# Antibody replacements against the Pol polyprotein of transposon TNT 1-94

A phenylalanine on a target helix, met by both antibody chains, was the most distinctive residue of this site. The target was the retrovirus-related Pol polyprotein from transposon TNT 1-94 of rosids, possibly a single domain of it, and the binder was an antibody Fv. All structures and effects on binding were computed, not measured.

Target sequence: MKKKYQGTTRAKRQQLQLLRSEFETLRMKSGELVTDYFSQTMAIVNKMRIHDNKTEDVTIVEKILRSMTPKFNFVVCSIGKSNDIDELSIDELQSSLLIHEHKINKQGK

Starting Fv: VH: EVQLVQSGAEVKKPGESLKISCKGSGYSITIGSIGWVRQMPGKGLEWMGFILPKYSVINYAPSFQGQVTISADKSISTAYLQWSSLKASDTAMYYCARITAPGDVPFIDSWGQGTLVTVSS VL: DIQMTQSPSSLSASVGDRVTITCRASQSVNDDLAWYQQKPGKAPKLLIYAADNLESGVPSRFSGSGSGTDFTLTISSLQPEDFATYYCQQSLISPLTFGQGTKVEIK

Folding the sequences together gives this model.
């Protein structure tokens, strides 16, 4: 059953390529909540990890940092004070963005 | 002890390319972020954007998006500001800036000495 | 973009005077405001961060106050070395924006 196995491998590769494209194009929308953006991002990431377990947390963190709306740009700017040894986790990043979102929404009143 | 050392003054013609540098001395630019600030002759300070070298994140102020390129070389602790085609209106002093944010309040705690860029026929 | 408006644009003062510079934001910036001093031909220097925190090594005659939209830099007793241009800057919402500057000149 070589053709059946190779067809399955090709189908998995095509699915992963579509997921990677979706991941690359997903950006936080104006007015979107941090929790909603993270839910969408992690849904794609979890699907990618089913097909390819090589997607590293640092890649996800970098994508999230590049995808924030302009009102979060300074959280992005300040997060880089971390030591080179300390790696920012996805959970730590979400926590920092949620704190800043609260600060911005308070000021928006 | 912490210093940002910029490349020397430049005199260029319109249409020429230019890449100016900002080297971190006494610290590595992989710790924190580096911003760029423009000051046109006799004018105030304008934010251009920043780079977060550790994560390769770059952000531009809207009026500078597509006008310049911000980059860094982590191996030599150096950030760059680059034009592919200079205009006379690019004549200005350019500062690099180290950004810190204790307590989640960003500010510039260190400035480079500035690089004067003059673009004239 | 958040506009930062400084008042006055320039002032003349004598050594020993109390000098007050104001900075108004077009919308609330919380406490995310810094003050910088720039002398001719020099890079700016940080004076005050987070509205009212004095940077290390800055003389105690400098102080900052305010929150939200209205901020003040005060020099309690002007010294010869304080003749410079002063800028406020907000950092709550990108892009970073500076006030237009206040030039403090000798009378």
């Amino acid at each position: 059953m070589k053709k059946k196995y190779q067809g399955t491998t090709r189908a998995k590769r095509q699915q992963l390529q579509l997921l990677r494209s979706e991941f690359e194009t997903l950006r936080m929308k104006s007015g979107e909540l941090v929790t909603d953006y993270f839910s969408q991002t992690m849904a794609i990431v979890n699907k990618m990890r089913i097909h390819d377990n090589k997607t590293e947390d640092v890649t996800i963190v970098e994508k999230i940092l590049r995808s924030m709306t302009p009102k979060f740009n300074f959280v992005v700017c300040s997060i880089g004070k971390s030591n080179d040894i300390d790696e920012l986790s996805i959970d730590e990043l979400q926590s920092s963005l949620l704190i800043h979102e609260h600060k911005i929404n308070k000021q928006g009143k | 002890e912490v210093q940002l050392v910029q490349s020397g003054a430049e005199v260029k013609k319109p249409g020429e390319s230019l890449k100016i540098s900002c080297k971190g001395s006494g610290y590595s630019i992989t710790i924190g972020s580096i911003g760029w600030v423009r000051q046109m002759p006799g004018k105030g300070l304008e934010w251009m954007g920043f780079i977060l070298p550790k994560y390769s994140v770059i952000n531009y102020a809207p009026s500078f998006q597509g006008q310049v390129t911000i980059s860094a070389d982590k191996s030599i602790s150096t950030a760059y500001l680059q034009w592919s085609s200079l205009k006379a209106s690019d004549t200005a002093m350019y500062y690099c800036a180290r950004i810190t944010a204790p307590g989640d309040v960003p500010f510039i705690d260190s400035w480079g000495q500035g690089t004067l860029v003059t673009v004239s026929s | 973009d958040i506009q930062m408006t400084q008042s006055p644009s320039s002032l003349s003062a004598s050594v020993g005077d109390r000098v007050t510079i104001t900075c108004r934001a077009s919308q609330s910036v919380n406490d995310d405001l810094a003050w910088y001093q720039q002398k001719p031909g020099k890079a700016p220097k940080l004076l005050i961060y987070a509205a009212d925190n004095l940077e290390s090594g800055v003389p105690s005659r400098f102080s900052g106050s305010g929150s939200g939209t209205d901020f003040t830099l005060t020099i309690s007793s002007l010294q010869p070395e304080d003749f410079a241009t002063y800028y406020c800057q907000q950092s709550l919402i990108s892009p970073l924006t500076f006030g237009q500057g206040t030039k403090v000149e000798i009378k």

HC and LC mark the antibody's heavy and light chains, and residues without either label belong to the target. Numbering runs sequentially along each chain.

At the start, F74 lay against HC W47, HC P106, LC S91 and LC L96, while HC S33, HC F50 and HC I99 surrounded C77. CDR-H2 reached L65 and the loop carrying D84, and LC D32 formed a salt bridge with K103.

## HC I99V

HC I99V was predicted to be tolerated. Valine touched C77 just as isoleucine had, suggesting that the extra methyl group contributed little. The starting Fv remained the best design so far.

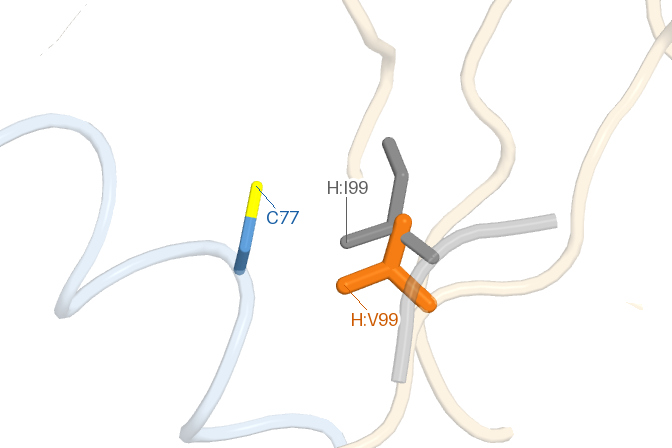
HC I99V beside C77, with the old side chain gray, the new one orange and the target residue blue. Here and below, any dashes link polar atoms that lie close in one sampled model; the description keeps to bonds found in a majority of the models.

## HC I99L and LC I93P

HC I99L with LC I93P was predicted to be severely damaging. HC I99 had rested on C77 and LC I93 had grazed K71, but the mutant could not be placed reliably. Leucine's different branching or proline's restriction of the CDR-L3 backbone could have been responsible.

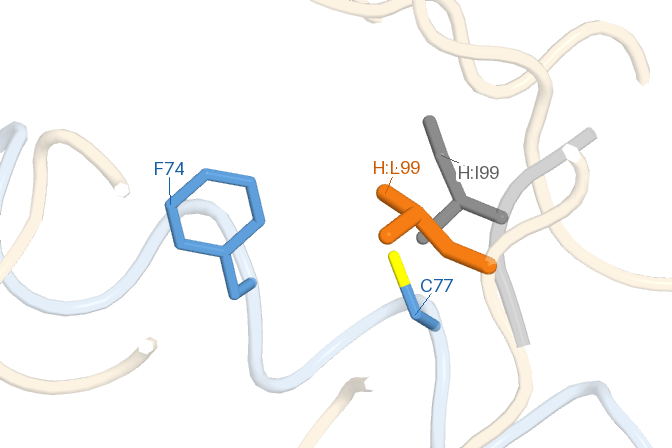
HC I99L with target F74 and C77.

## HC D104T and LC L96F

Computed binding went down with HC D104T and LC L96F. Previously, the HC D104 backbone had hydrogen-bonded to K103, and LC L96 had touched F74. The pair removed a charge and added bulk near the target's ring, but no dependable model showed which mattered.

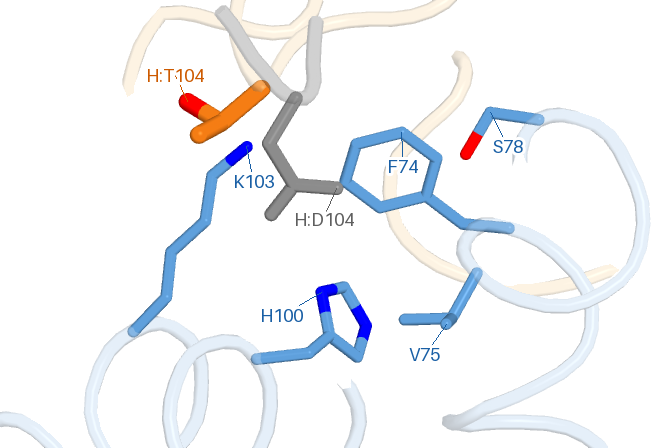
HC D104T among target F74, S78, H100 and K103.

## LC S91Y

The calculation strongly disfavored LC S91Y. The small serine had sat directly against F74. The mutant's binding mode was uncertain, but a plausible inference is that tyrosine needed space already occupied by the target.

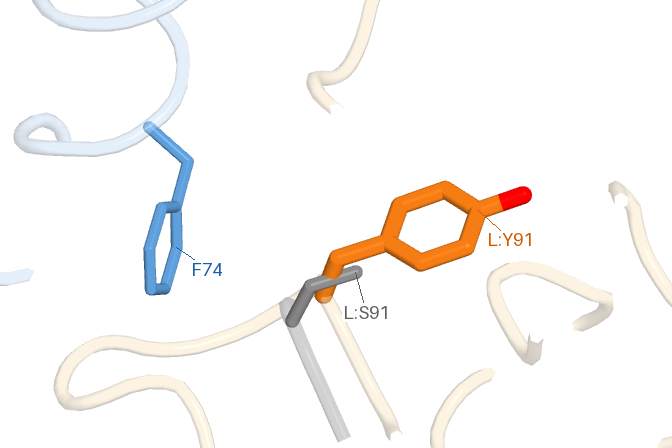
LC S91Y next to target F74.

## LC V29F, LC L92M and LC S94L

Together, LC V29F, LC L92M and LC S94L were predicted to impair binding. LC V29 had brushed Q107, LC L92 had leaned on K103, and LC S94 had hydrogen-bonded to N73. A leucine side chain cannot form such a bond, although without a reliable pose the cause stayed open.

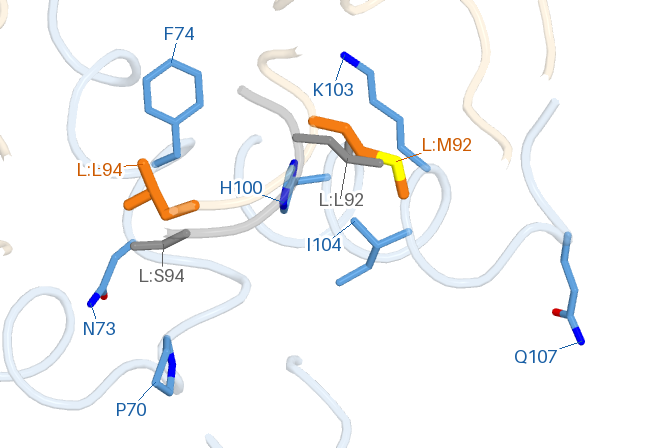
LC L92M and LC S94L near target N73, F74 and K103.

## HC D104T, HC P106A and LC V29I

HC D104T, HC P106A and LC V29I left computed binding about level. HC T104 kept the backbone hydrogen bond to K103, added a side-chain bond to it and touched target I99. HC A106 still met F74, while LC I29 lost valine's faint contact with Q107.

Tolerance of threonine here hinted that LC L96F had been the costly partner earlier. None of these replacements was kept.

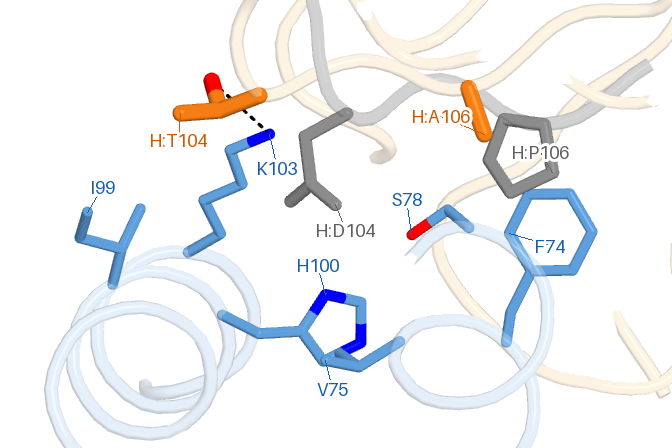
HC D104T and HC P106A facing target F74, I99, H100 and K103.

## HC L52N

HC L52N was predicted to improve binding and became the best design so far. Leucine had only skimmed L65, V76 and C77, whereas asparagine settled against V76. HC V57 also reached V76, LC S94 reached F74 and LC S28 lay against Q107, though HC P106 left F74. The more compact, polar side chain may have let the Fv seat better.

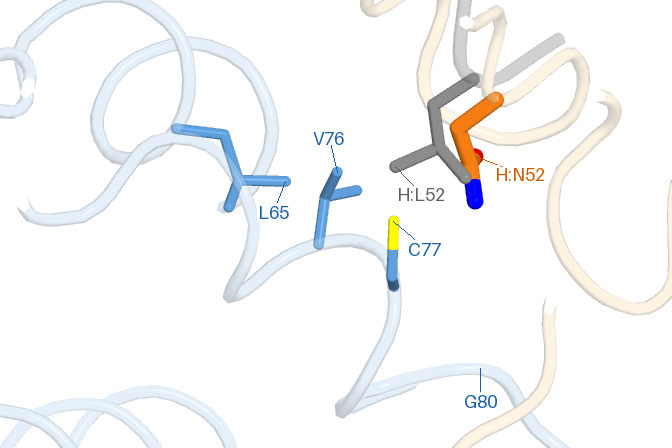
HC L52N with target L65, V76, C77 and G80.

## HC N59Y, LC N30I and LC I93L

The combination of HC N59Y, LC N30I and LC I93L was predicted to be advantageous and was carried forward. HC Y59 preserved asparagine's contact with N73 and was long enough to hydrogen-bond to the L65 backbone. LC I30 turned glancing contacts with K103 and Q107 into packing, plausibly using the nonpolar stems of those side chains. LC L93 lay against K71, where isoleucine had only grazed F74 and Q107.

Elsewhere, HC A101 reached C77 and HC D104 bonded to H100, while LC L92 lost its backbone bond to H100. No single replacement could be credited.

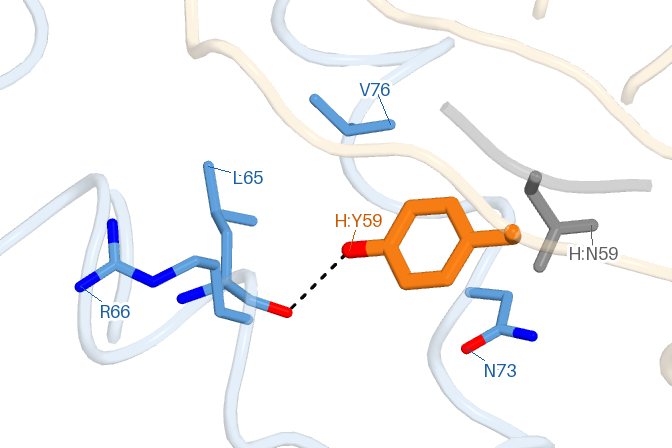
HC N59Y amid target L65, R66, N73 and V76.

## HC A101P, HC V105D and LC I30L

Computed binding went down sharply with HC A101P, HC V105D and LC I30L. HC D105 turned a faint contact with K103 into a salt bridge, and LC L30 still met K103 and Q107. However, HC P101 exchanged C77 and S78 for G80, HC W47 lost F74, and HC F50 and HC N52 lost V76. The salt bridge and new hydrogen bonds to the C77 backbone apparently could not make up for that packing.

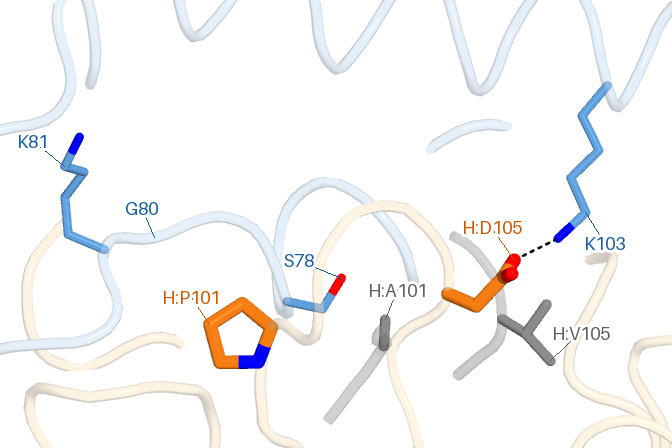
HC A101P and HC V105D near target S78, G80 and K103, with the old binder laid onto the new pose.

## HC S33N and HC S56K

HC S33N with HC S56K was predicted to stabilize the complex, and both joined the best design so far. HC S33 had by then only skirted V76 and C77, while the longer asparagine rested on C77. HC K56 just reached E62, where serine had made no lasting contact. Closer packing, charge attraction or both may have helped.

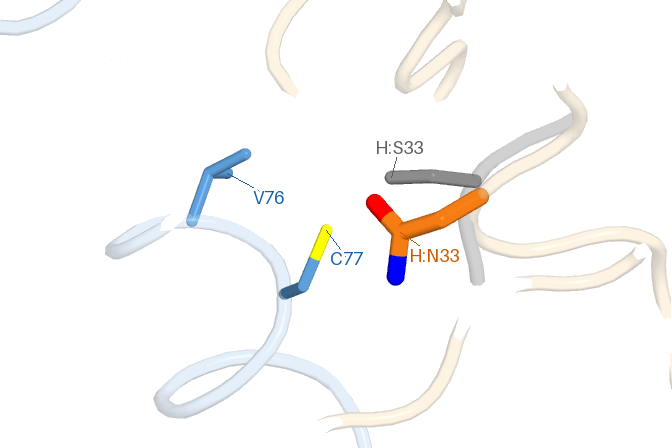
HC S33N beside target V76 and C77.

## HC F50Y

HC F50Y was disfavored by the calculation. Phenylalanine had lain against N73, F74, V76 and C77. Tyrosine traded the packing against N73 for a hydrogen bond to its backbone and kept the rest. Burying a hydroxyl in this largely nonpolar patch probably cost more than the bond returned.

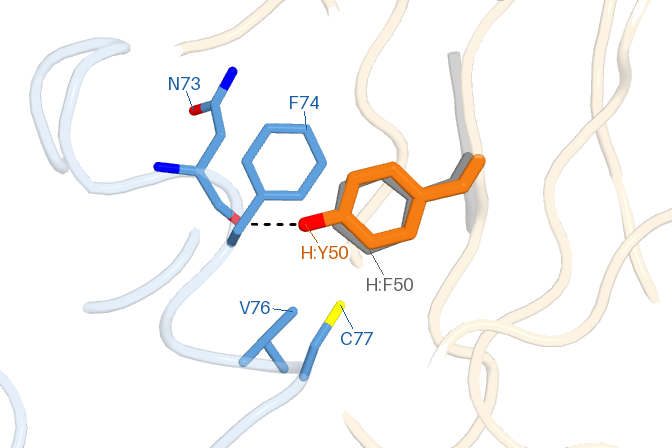
HC F50Y against target N73, F74, V76 and C77.

## HC K56S and HC Y59M

HC K56S with HC Y59M was predicted to destabilize the complex. Returning to serine removed the light touch on E62, and methionine kept N73 but had no hydroxyl for the L65 backbone. HC W47 also lost F74, and HC V57 lost R66. Either replacement could have contributed.

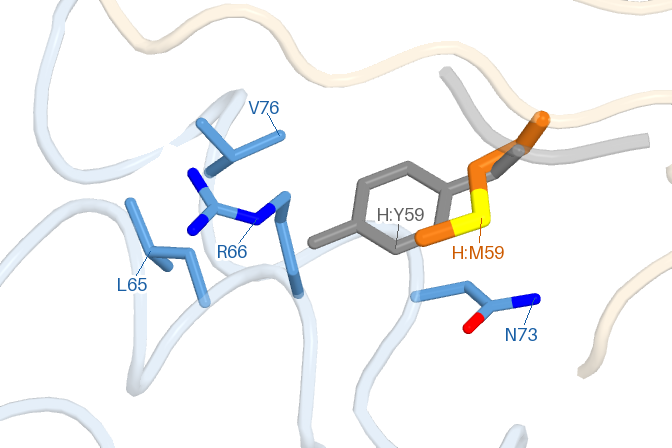
HC Y59M with target L65, R66, N73 and V76.

## LC S94L

On its own, LC S94L was predicted to impair binding greatly. Leucine still touched N73 and F74 but gave up serine's hydrogen bond to N73. Across the interface, HC W47 parted from F74, HC Y55 from E62 and HC V57 from R66. This suggested that both the hydroxyl and the small size of serine mattered.

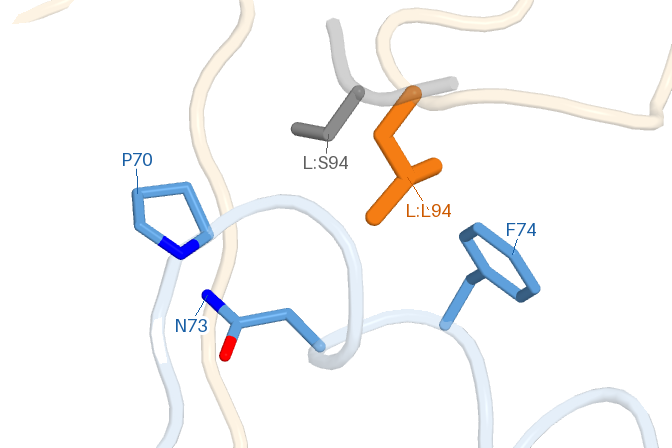
LC S94L near target P70, N73 and F74.

## HC A101L

HC A101L was predicted to be damaging. Alanine had fitted against C77 and S78, whereas leucine met S78 and I79 in a shifted pose. HC N33 gained hydrogen bonds to the target backbone, but HC W47 left F74, and HC F50 and HC N52 left V76. The added bulk seemingly levered the Fv off its hydrophobic contacts.

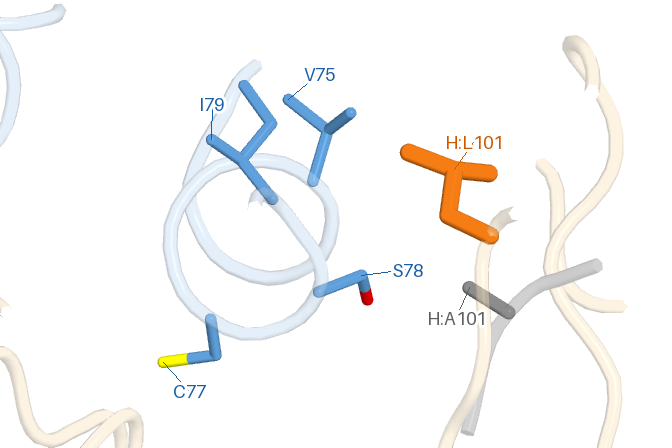
HC A101L alongside target V75, C77, S78 and I79.

## HC F50V, HC K54R and HC Y59N

The mutant carrying HC F50V, HC K54R and HC Y59N was heavily disfavored by the calculation. Arginine retained lysine's bonds to the D84 and D86 backbone and added a salt bridge with D84. But HC V50 no longer reached N73 or V76, HC N59 lost the bond to L65, and the Fv moved on the target. Removing the aromatic rings probably outweighed any gain at the loop.

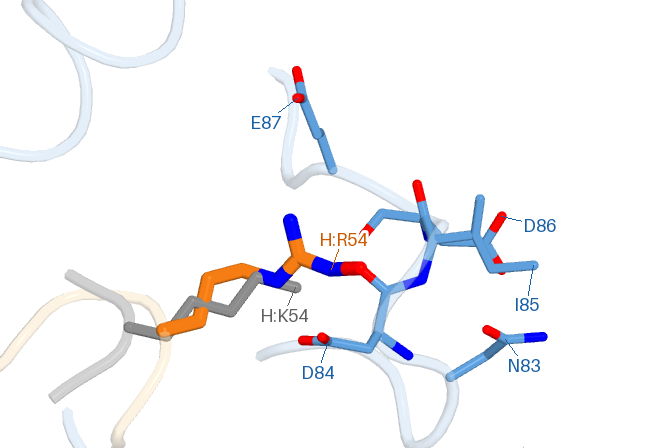
HC K54R at the target loop from N83 to E87.

## HC F50D, HC A101R and LC S94D

HC F50D, HC A101R and LC S94D were together predicted to destabilize the complex severely. The original residues had covered N73, F74, V76, C77 and S78, and no trustworthy pose emerged for the mutant. Charges were likely a poor match for this uncharged surface.

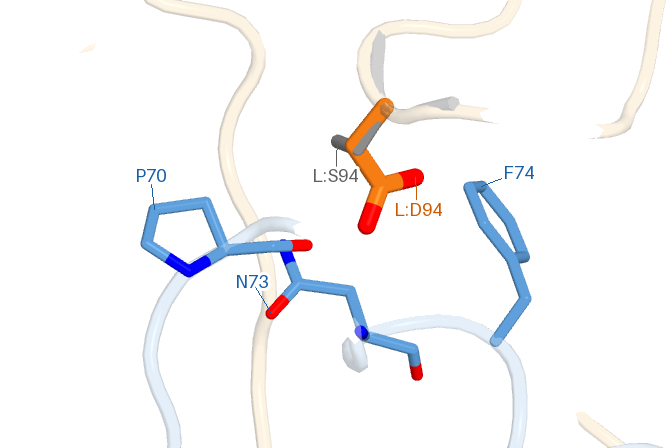
LC S94D near target P70, N73 and F74, with the mutant laid onto the earlier design's pose.

## HC P102D and LC L96F

With HC P102D and LC L96F, computed binding went down. Neither residue at HC position 102 held a steady target contact, and LC F96 touched F74 as leucine had. HC D104 gave up H100 for a salt bridge with K103, and HC A101 lost C77. Crowding by the larger ring would fit both mutants containing LC L96F, but that replacement was never tested alone.

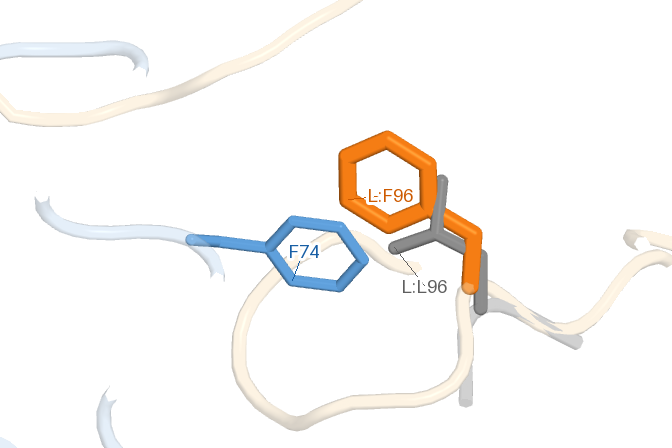
LC L96F beside target F74.

## The resulting design

The best design overall carried HC S33N, HC L52N, HC S56K, HC N59Y, LC N30I and LC I93L. Its computed binding was far better than that of the starting Fv, and its interface was modelled with confidence.

Final Fv: VH: EVQLVQSGAEVKKPGESLKISCKGSGYSITIGNIGWVRQMPGKGLEWMGFINPKYKVIYYAPSFQGQVTISADKSISTAYLQWSSLKASDTAMYYCARITAPGDVPFIDSWGQGTLVTVSS VL: DIQMTQSPSSLSASVGDRVTITCRASQSVIDDLAWYQQKPGKAPKLLIYAADNLESGVPSRFSGSGSGTDFTLTISSLQPEDFATYYCQQSLLSPLTFGQGTKVEIK

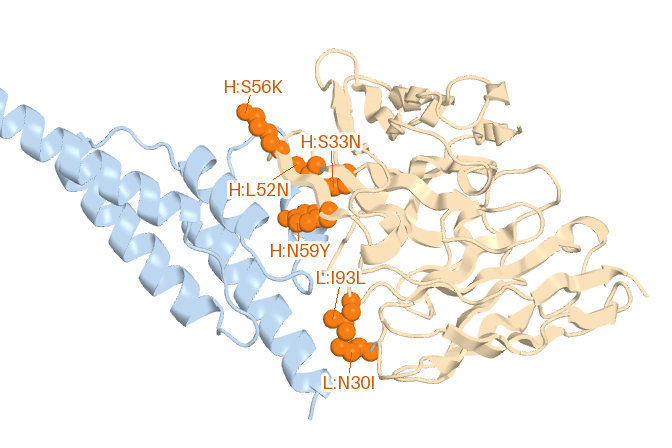
The whole final complex, with the target pale blue, the binder pale orange and the side chains that differ from the start as orange spheres.

## What this target wanted from a binder

The predictions favored close, uncharged packing around F74, V76 and C77. That meant phenylalanine at HC 50, supported by HC W47 and LC L96, with compact asparagines at HC 52 and possibly HC 33. Small residues suited the tight spots: serine at LC 91, serine at LC 94 for its bond to N73, and alanine at HC 101. HC 99 accepted isoleucine or valine.

Around this core, the favored design bonded to the target backbone through HC K54, HC Y55 and HC Y59. It met H100 with HC D104, and K103 with acidic LC D32 and nonpolar LC I30 and LC L92, although none of these contributions was isolated.

The predictions argued against extra bulk at LC 91, LC 94, HC 101 and probably LC 96, and against a hydroxyl at HC 50 or charges facing the core. New hydrogen bonds and salt bridges did not rescue computed binding in mutants that lost their packing against V76.